The starting design was a 68-residue minibinder that found no well-defined position on its target, an AAA-ATPase-like domain-containing protein from Lachnospiraceae. Every structure and binding outcome here was predicted by computation, and none came from an assay.

Target sequence: MLRSSAQSGKGYSDILILIRSVSMGIVVELKYSESRNLEAACLQALAQIEEKNYADQLIEEDMTTILKYGIACRRNTCMVKMAERTKQ

Starting binder: MVDVRVRIRSSRFPPERVVAVVYRILAESVDEDSITLDVEIVDEDGRRLRRRFTAEELRRIEQDIDIL

All mutations were made on the binder, and each design was built from and compared with the current lead.

The first design was R5E, in the binder's first strand, where the arginine had no contacts that could be trusted. Predicted affinity increased, and this became the current lead. The binder now settled into place, with E5 hydrogen bonding backbone to backbone with target L18 and forming a salt bridge with target R20. A likely explanation was that repulsion between two arginines had become attraction, allowing the strands to pair.

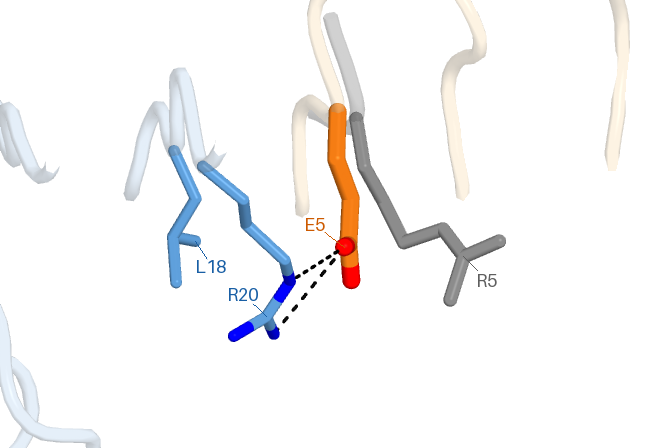
R5E beside target L18 and R20, with the old side chain in gray, the new one in orange and target residues in blue. Each close-up shows one of several predicted models, with close polar atoms joined by dashes; the text follows the consensus of the predictions, so the two can differ.

Next came R7N/R9Q/R12Y. In the first strand, binder R7 paired with the backbone of target L16, lay against L18 and formed a salt bridge with E61, despite the nearby positive charge of target R20. Binder R9 contacted target Y12 and D14, while loop residue R12 had no lasting partner. The combination was predicted to weaken binding and was dropped. N7 and Q9 kept their backbone hydrogen bonds, but their contacts with target E61, L18 and Y12 disappeared, suggesting that side chains contributed beyond the strand pairing.

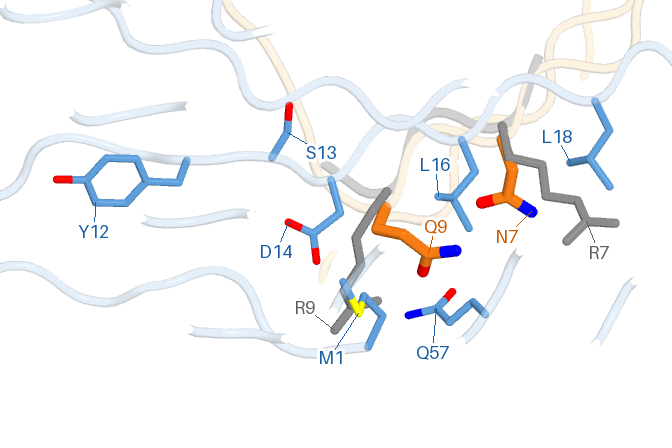
R7N and R9Q, with target residues including Y12, D14, L16 and L18.

L68A shortened the binder's C-terminal residue, which rested against target T77 and M79 and made a backbone hydrogen bond with C78. Predicted affinity held about steady, so leucine stayed. Alanine kept only the hydrogen bond, while binder R12 and F13 picked up contacts with target Y12. Either the leucine's packing was worth little or these contacts made up for it.

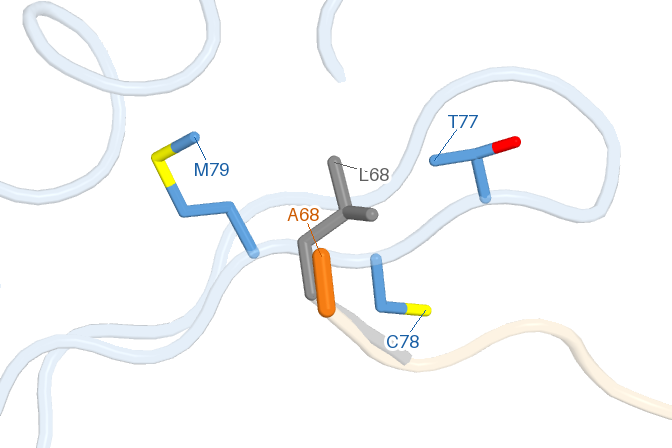
L68A next to target T77, C78 and M79.

P15I replaced a proline in the binder's first helix that made no regular contact with the target. Predicted affinity rose, and the mutation joined the current lead. Isoleucine had no regular partner either, so the contacts did not explain the gain. An effect on the helix's shape was possible, since proline restricts the backbone.

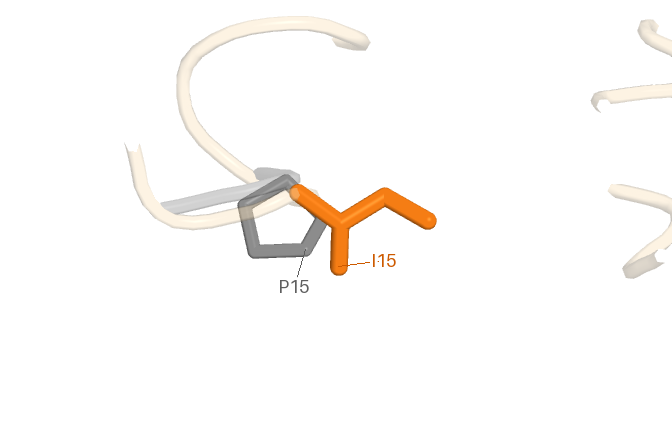
P15I, with no target residue close enough to show.

Q63A changed a residue in the binder's second helix that did not engage the target. It was computed to be roughly neutral and was not kept. Alanine also stayed out of the interface, although binder V22 gained a contact with target I15.

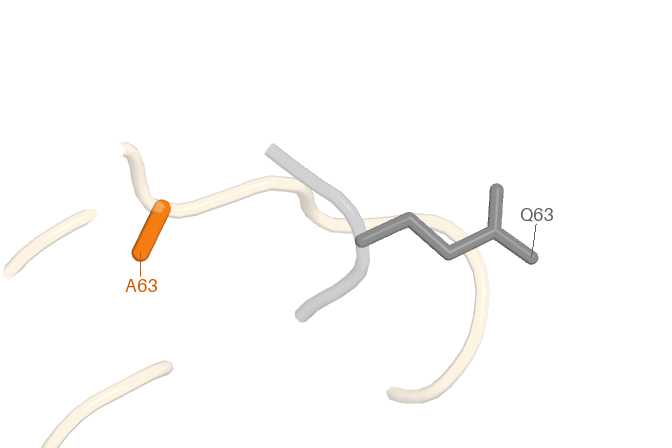
Q63A, with the old binder overlaid on the new pose and no target residue in range.

S29Y put an aromatic ring in the first helix, where serine had hydrogen bonded to target Y69. Predicted binding hardly moved, and serine remained. Tyrosine preserved that bond and nestled against target M24, I26, L67 and Y69, but among other shifts, binder I25 lost contact with target I71. Packing gained in one place may have been paid for in another.

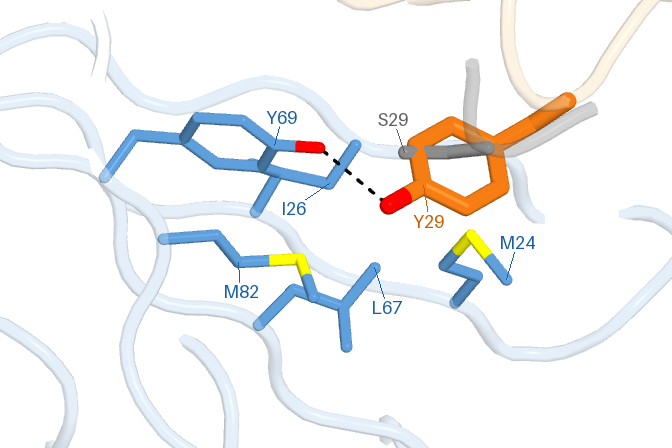
S29Y among target M24, I26, L67, Y69 and M82.

In the loop after the first strand, F13L replaced a ring that lay against target L30, K31, Y32 and C73. Predicted affinity was essentially unchanged, so the lead kept phenylalanine. Leucine instead contacted target G11, Y12 and Y32, and the adjoining strand gained polar contacts, including a salt bridge from binder R9 to target D14. This region seemed able to adopt comparable alternative arrangements.

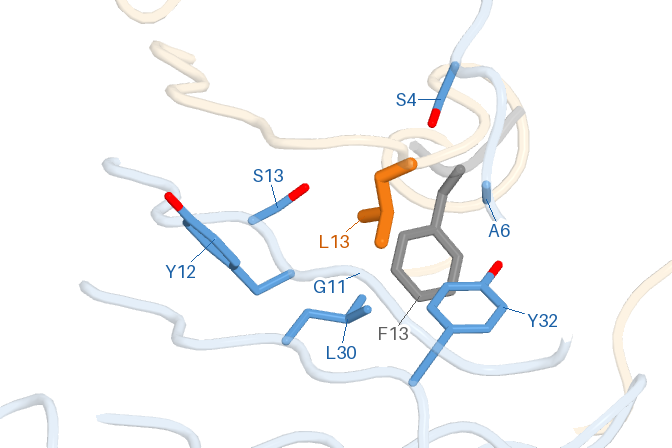
F13L with target residues including G11, Y12, L30 and Y32.

R7Q changed only the strand arginine that lay against target L18 and reached E61. This was computed to be unfavorable, and arginine stayed. Glutamine maintained the backbone bond to target L16 but lost both side-chain interactions. Arginine probably suited this spot because it offers both a long hydrocarbon stem for the leucine and a positive tip for the glutamate.

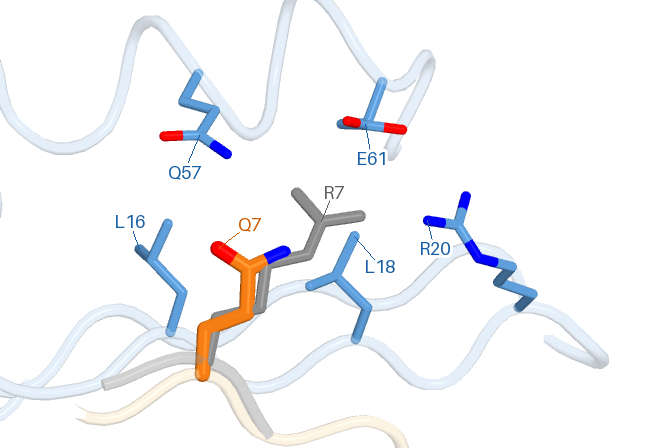
R7Q near target L16, L18, R20, Q57 and E61.

R17E reversed the charge of a first-helix residue that hydrogen bonded to the backbone of target R75. The prediction showed little difference, and the lead was retained. Glutamate found no stable partner, and binder F13 lost contact with target C73, so neither interaction appeared essential.

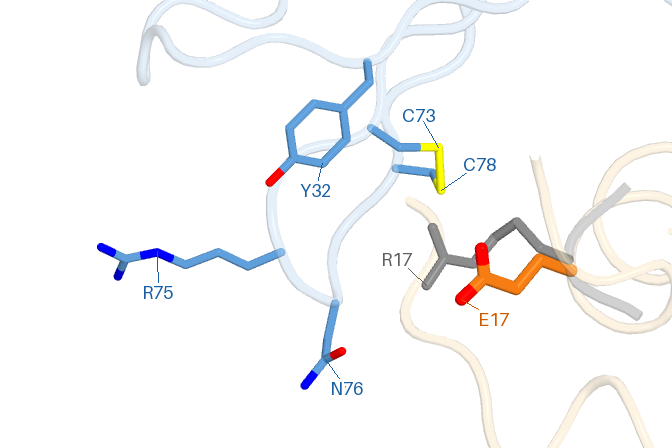
R17E with target Y32, C73, R75, N76 and C78.

E5R restored the original arginine where glutamate had been bonding with target L18 and R20. Predicted affinity fell sharply, so E5 remained. The binder once again lacked a reliable placement, even with I15 present. This supported the idea that the charge facing target R20 helped determine whether the strand could dock.

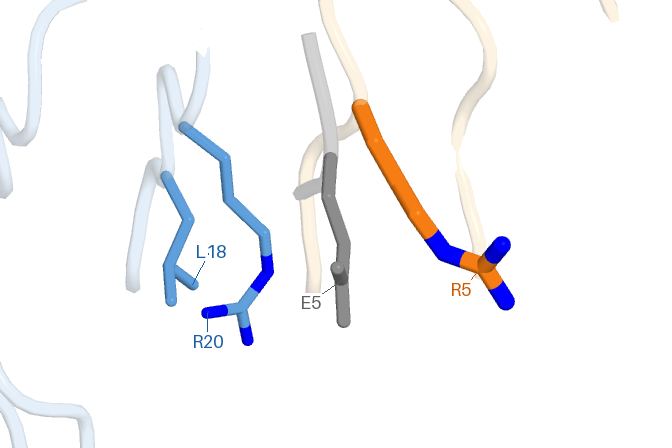
E5R alongside target L18 and R20.

R7E/R17Y/V18P/L68F altered the arginine bridging to target E61, two helix residues touching target R75 and I15, and the terminal leucine beside target T77 and M79. The set was predicted to weaken binding greatly and was discarded. The binder shifted, its E7 kept only the backbone bond, and its I25 lost target V28 and I71, although the other mutated positions retained their partners. A negative charge near target E61 and a proline within a helix were both plausible causes, but their effects could not be separated.

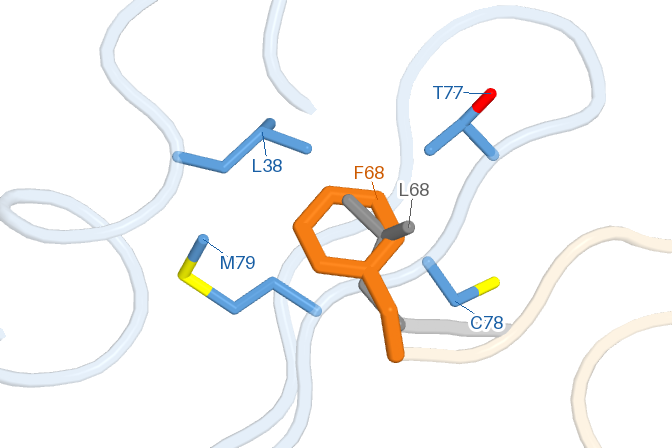
The L68F mutation of this design, beside target L38, T77, C78 and M79.

I65M changed a residue in the binder's tail that only grazed target N76 and C78. Predicted affinity stayed level, and the mutation was left behind. Methionine made fuller contact with target C78, apparently too small an addition to matter.

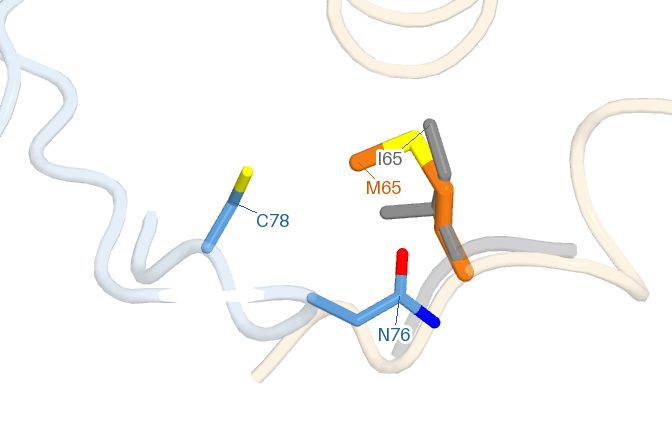
I65M next to target N76 and C78.

At the end of the first strand, S11Y replaced a serine hydrogen bonded to target S13. There was no appreciable change in predicted binding, so the lead stood. Tyrosine leaned on target Y12 and bonded to its backbone, probably exchanging one modest interaction for another.

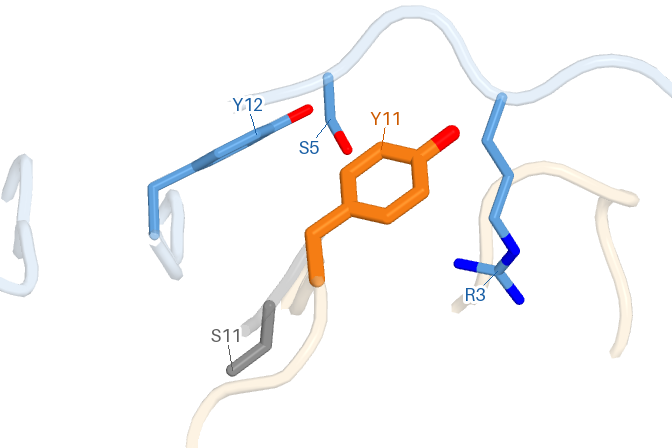
S11Y near target R3, S5 and Y12, with the old binder overlaid on the new pose.

V6G removed a first-strand side chain that only brushed target I15 and L16. It was computed to be highly unfavorable and was rejected. No dependable binding position remained, which those light contacts could hardly explain. Valine favors strand geometry whereas glycine is very flexible, so the likely cost was destabilizing the strand that paired with the target.

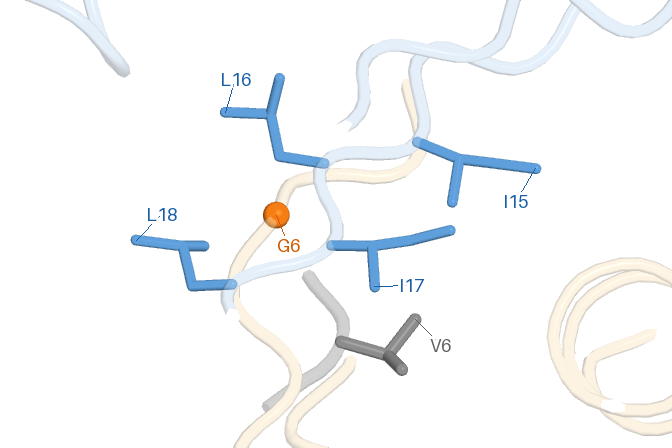
V6G overlaid on the earlier pose, with target I15, L16, I17 and L18.

R12E/S29N/I67L combined mutations at a loop arginine touching target G11, the helix serine bonded to target Y69, and a tail isoleucine skimming target C78 and V80. Predicted affinity increased, and all three entered the current lead. Binder E12 added a backbone hydrogen bond with target Y12, binder N29 kept the bond to target Y69 while reaching target L67, and the binder's own L67 settled against target C78. Binder S10 also paired with target D14. Longer strand pairing may have helped, though no single mutation could be credited.

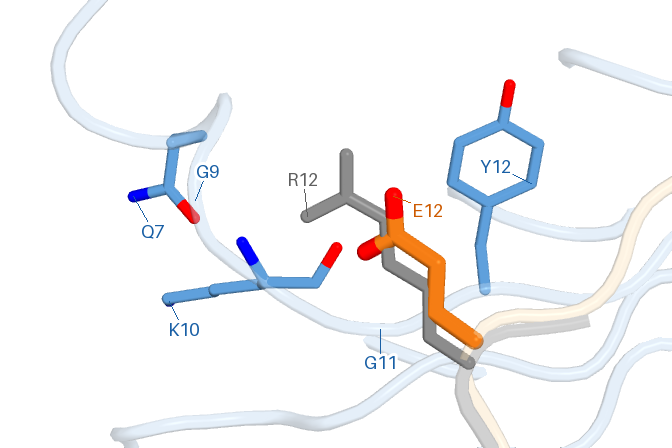
The R12E mutation of this design, near target Q7, G9, K10, G11 and Y12.

S11R/R24K/V42E/L68W followed. Binder S11 had bonded to target S13, helix residue R24 had just reached target V80, V42 in the second strand had no target partner, and L68 had contacted target T77, C78 and M79. Predicted affinity rose substantially, making this the current lead. Tryptophan lay against target I71, C78 and V80, while binder R11 made only glancing contacts and K24 and E42 made none that persisted. Covering that hydrophobic patch with a large ring was the most visible explanation, but L68W was never tested alone.

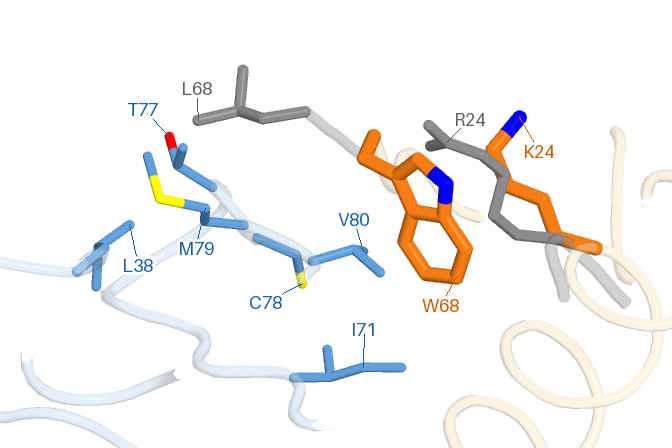
L68W and R24K, with target residues including I71, T77, C78, M79 and V80.

E44A removed a charge from a binder loop with no consistent target contact. Predicted affinity was about the same, and glutamate was kept. Alanine made no lasting contact either, as would be expected outside the interface.

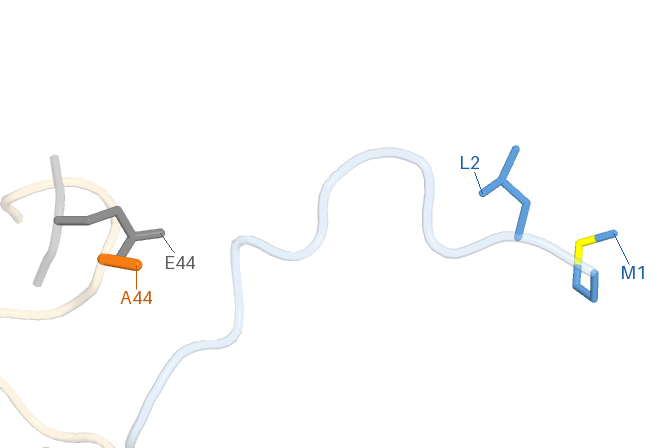
E44A with target M1 and L2.

R11S/I15P/N29S/W68L returned four positions to their starting residues. Binder R11 had been loosely against target Y12 and S13, binder I15 had no partner, N29 touched target L67 and Y69, and W68 covered target I71, C78 and V80. Predicted affinity decreased steeply, and the lead was unchanged. S11 regained its bond to target S13 and P15 stayed clear, but S29 scarcely reached target Y69 and L68 moved back to target T77 and M79. Losing the tryptophan's packing and undoing the earlier P15I gain could both have contributed.

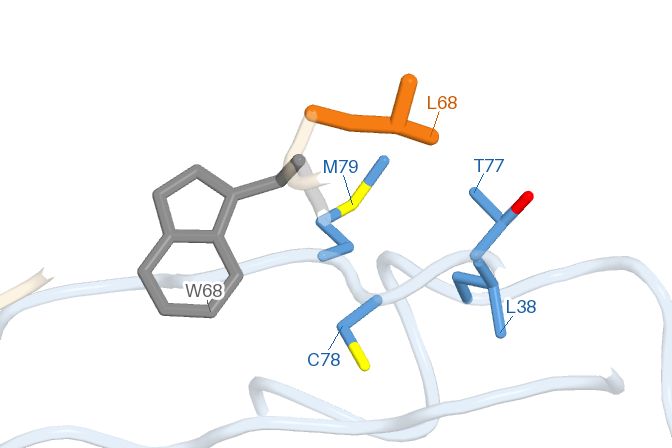
W68L beside target L38, T77, C78 and M79, with the old binder overlaid on the new pose.

R7S/R9K/E28K/L67F changed the strand arginines that reached target E61 and Q57, plus helix and tail residues in light contact with target Y69 and C78, respectively. The combination was computed to be strongly unfavorable and was not adopted. Binder S7 and K9 retained only backbone bonds, and K28 had no steady partner. F67 lay against target C78 and V80 while W68 lost target I71, perhaps because the rings competed for space. Losing R7 probably contributed, given the result for R7Q.

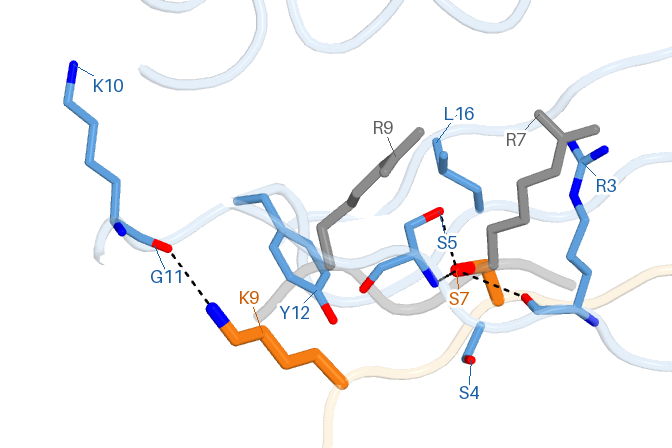
R7S and R9K, with target residues including G11, Y12 and L16.

The best design overall was therefore R5E/S11R/R12E/P15I/R24K/S29N/V42E/I67L/L68W, which had a confidently modelled interface and was predicted to bind far better than the start.

Final binder: MVDVEVRIRSREFPIERVVAVVYKILAENVDEDSITLDVEIEDEDGRRLRRRFTAEELRRIEQDIDLW

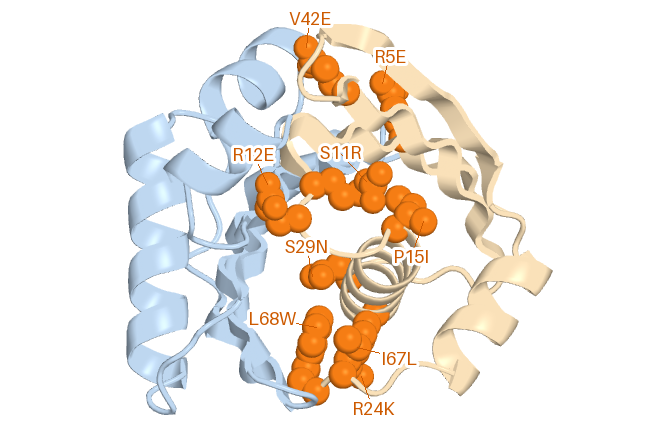
The final complex, with the target in pale blue, the binder in pale orange and side chains that differ from the start as orange spheres.

Against this target, the predictions favored a binder strand and adjoining loop paired with the target backbone from Y12 to L18. The clearest preferences, each backed by a single mutation, were glutamate at binder position 5 facing target R20, a strand-forming valine at 6, arginine at 7 reaching target L18 and E61, and isoleucine over proline at 15.

The favored design also covered the target's hydrophobic strands, with binder F13 and V21 against target L30, and binder V18, V22, I25 and L26 against target I15, I17, V28 and I19, respectively. Glutamate at 12, asparagine at 29 bonding to target Y69, and tryptophan at 68 over target I71, C78 and V80 were favored too, though only within combinations. The predictions argued against arginine at 5, glycine at 6 and replacing the arginine at 7, and more tentatively against proline at 18 or a second bulky ring beside W68.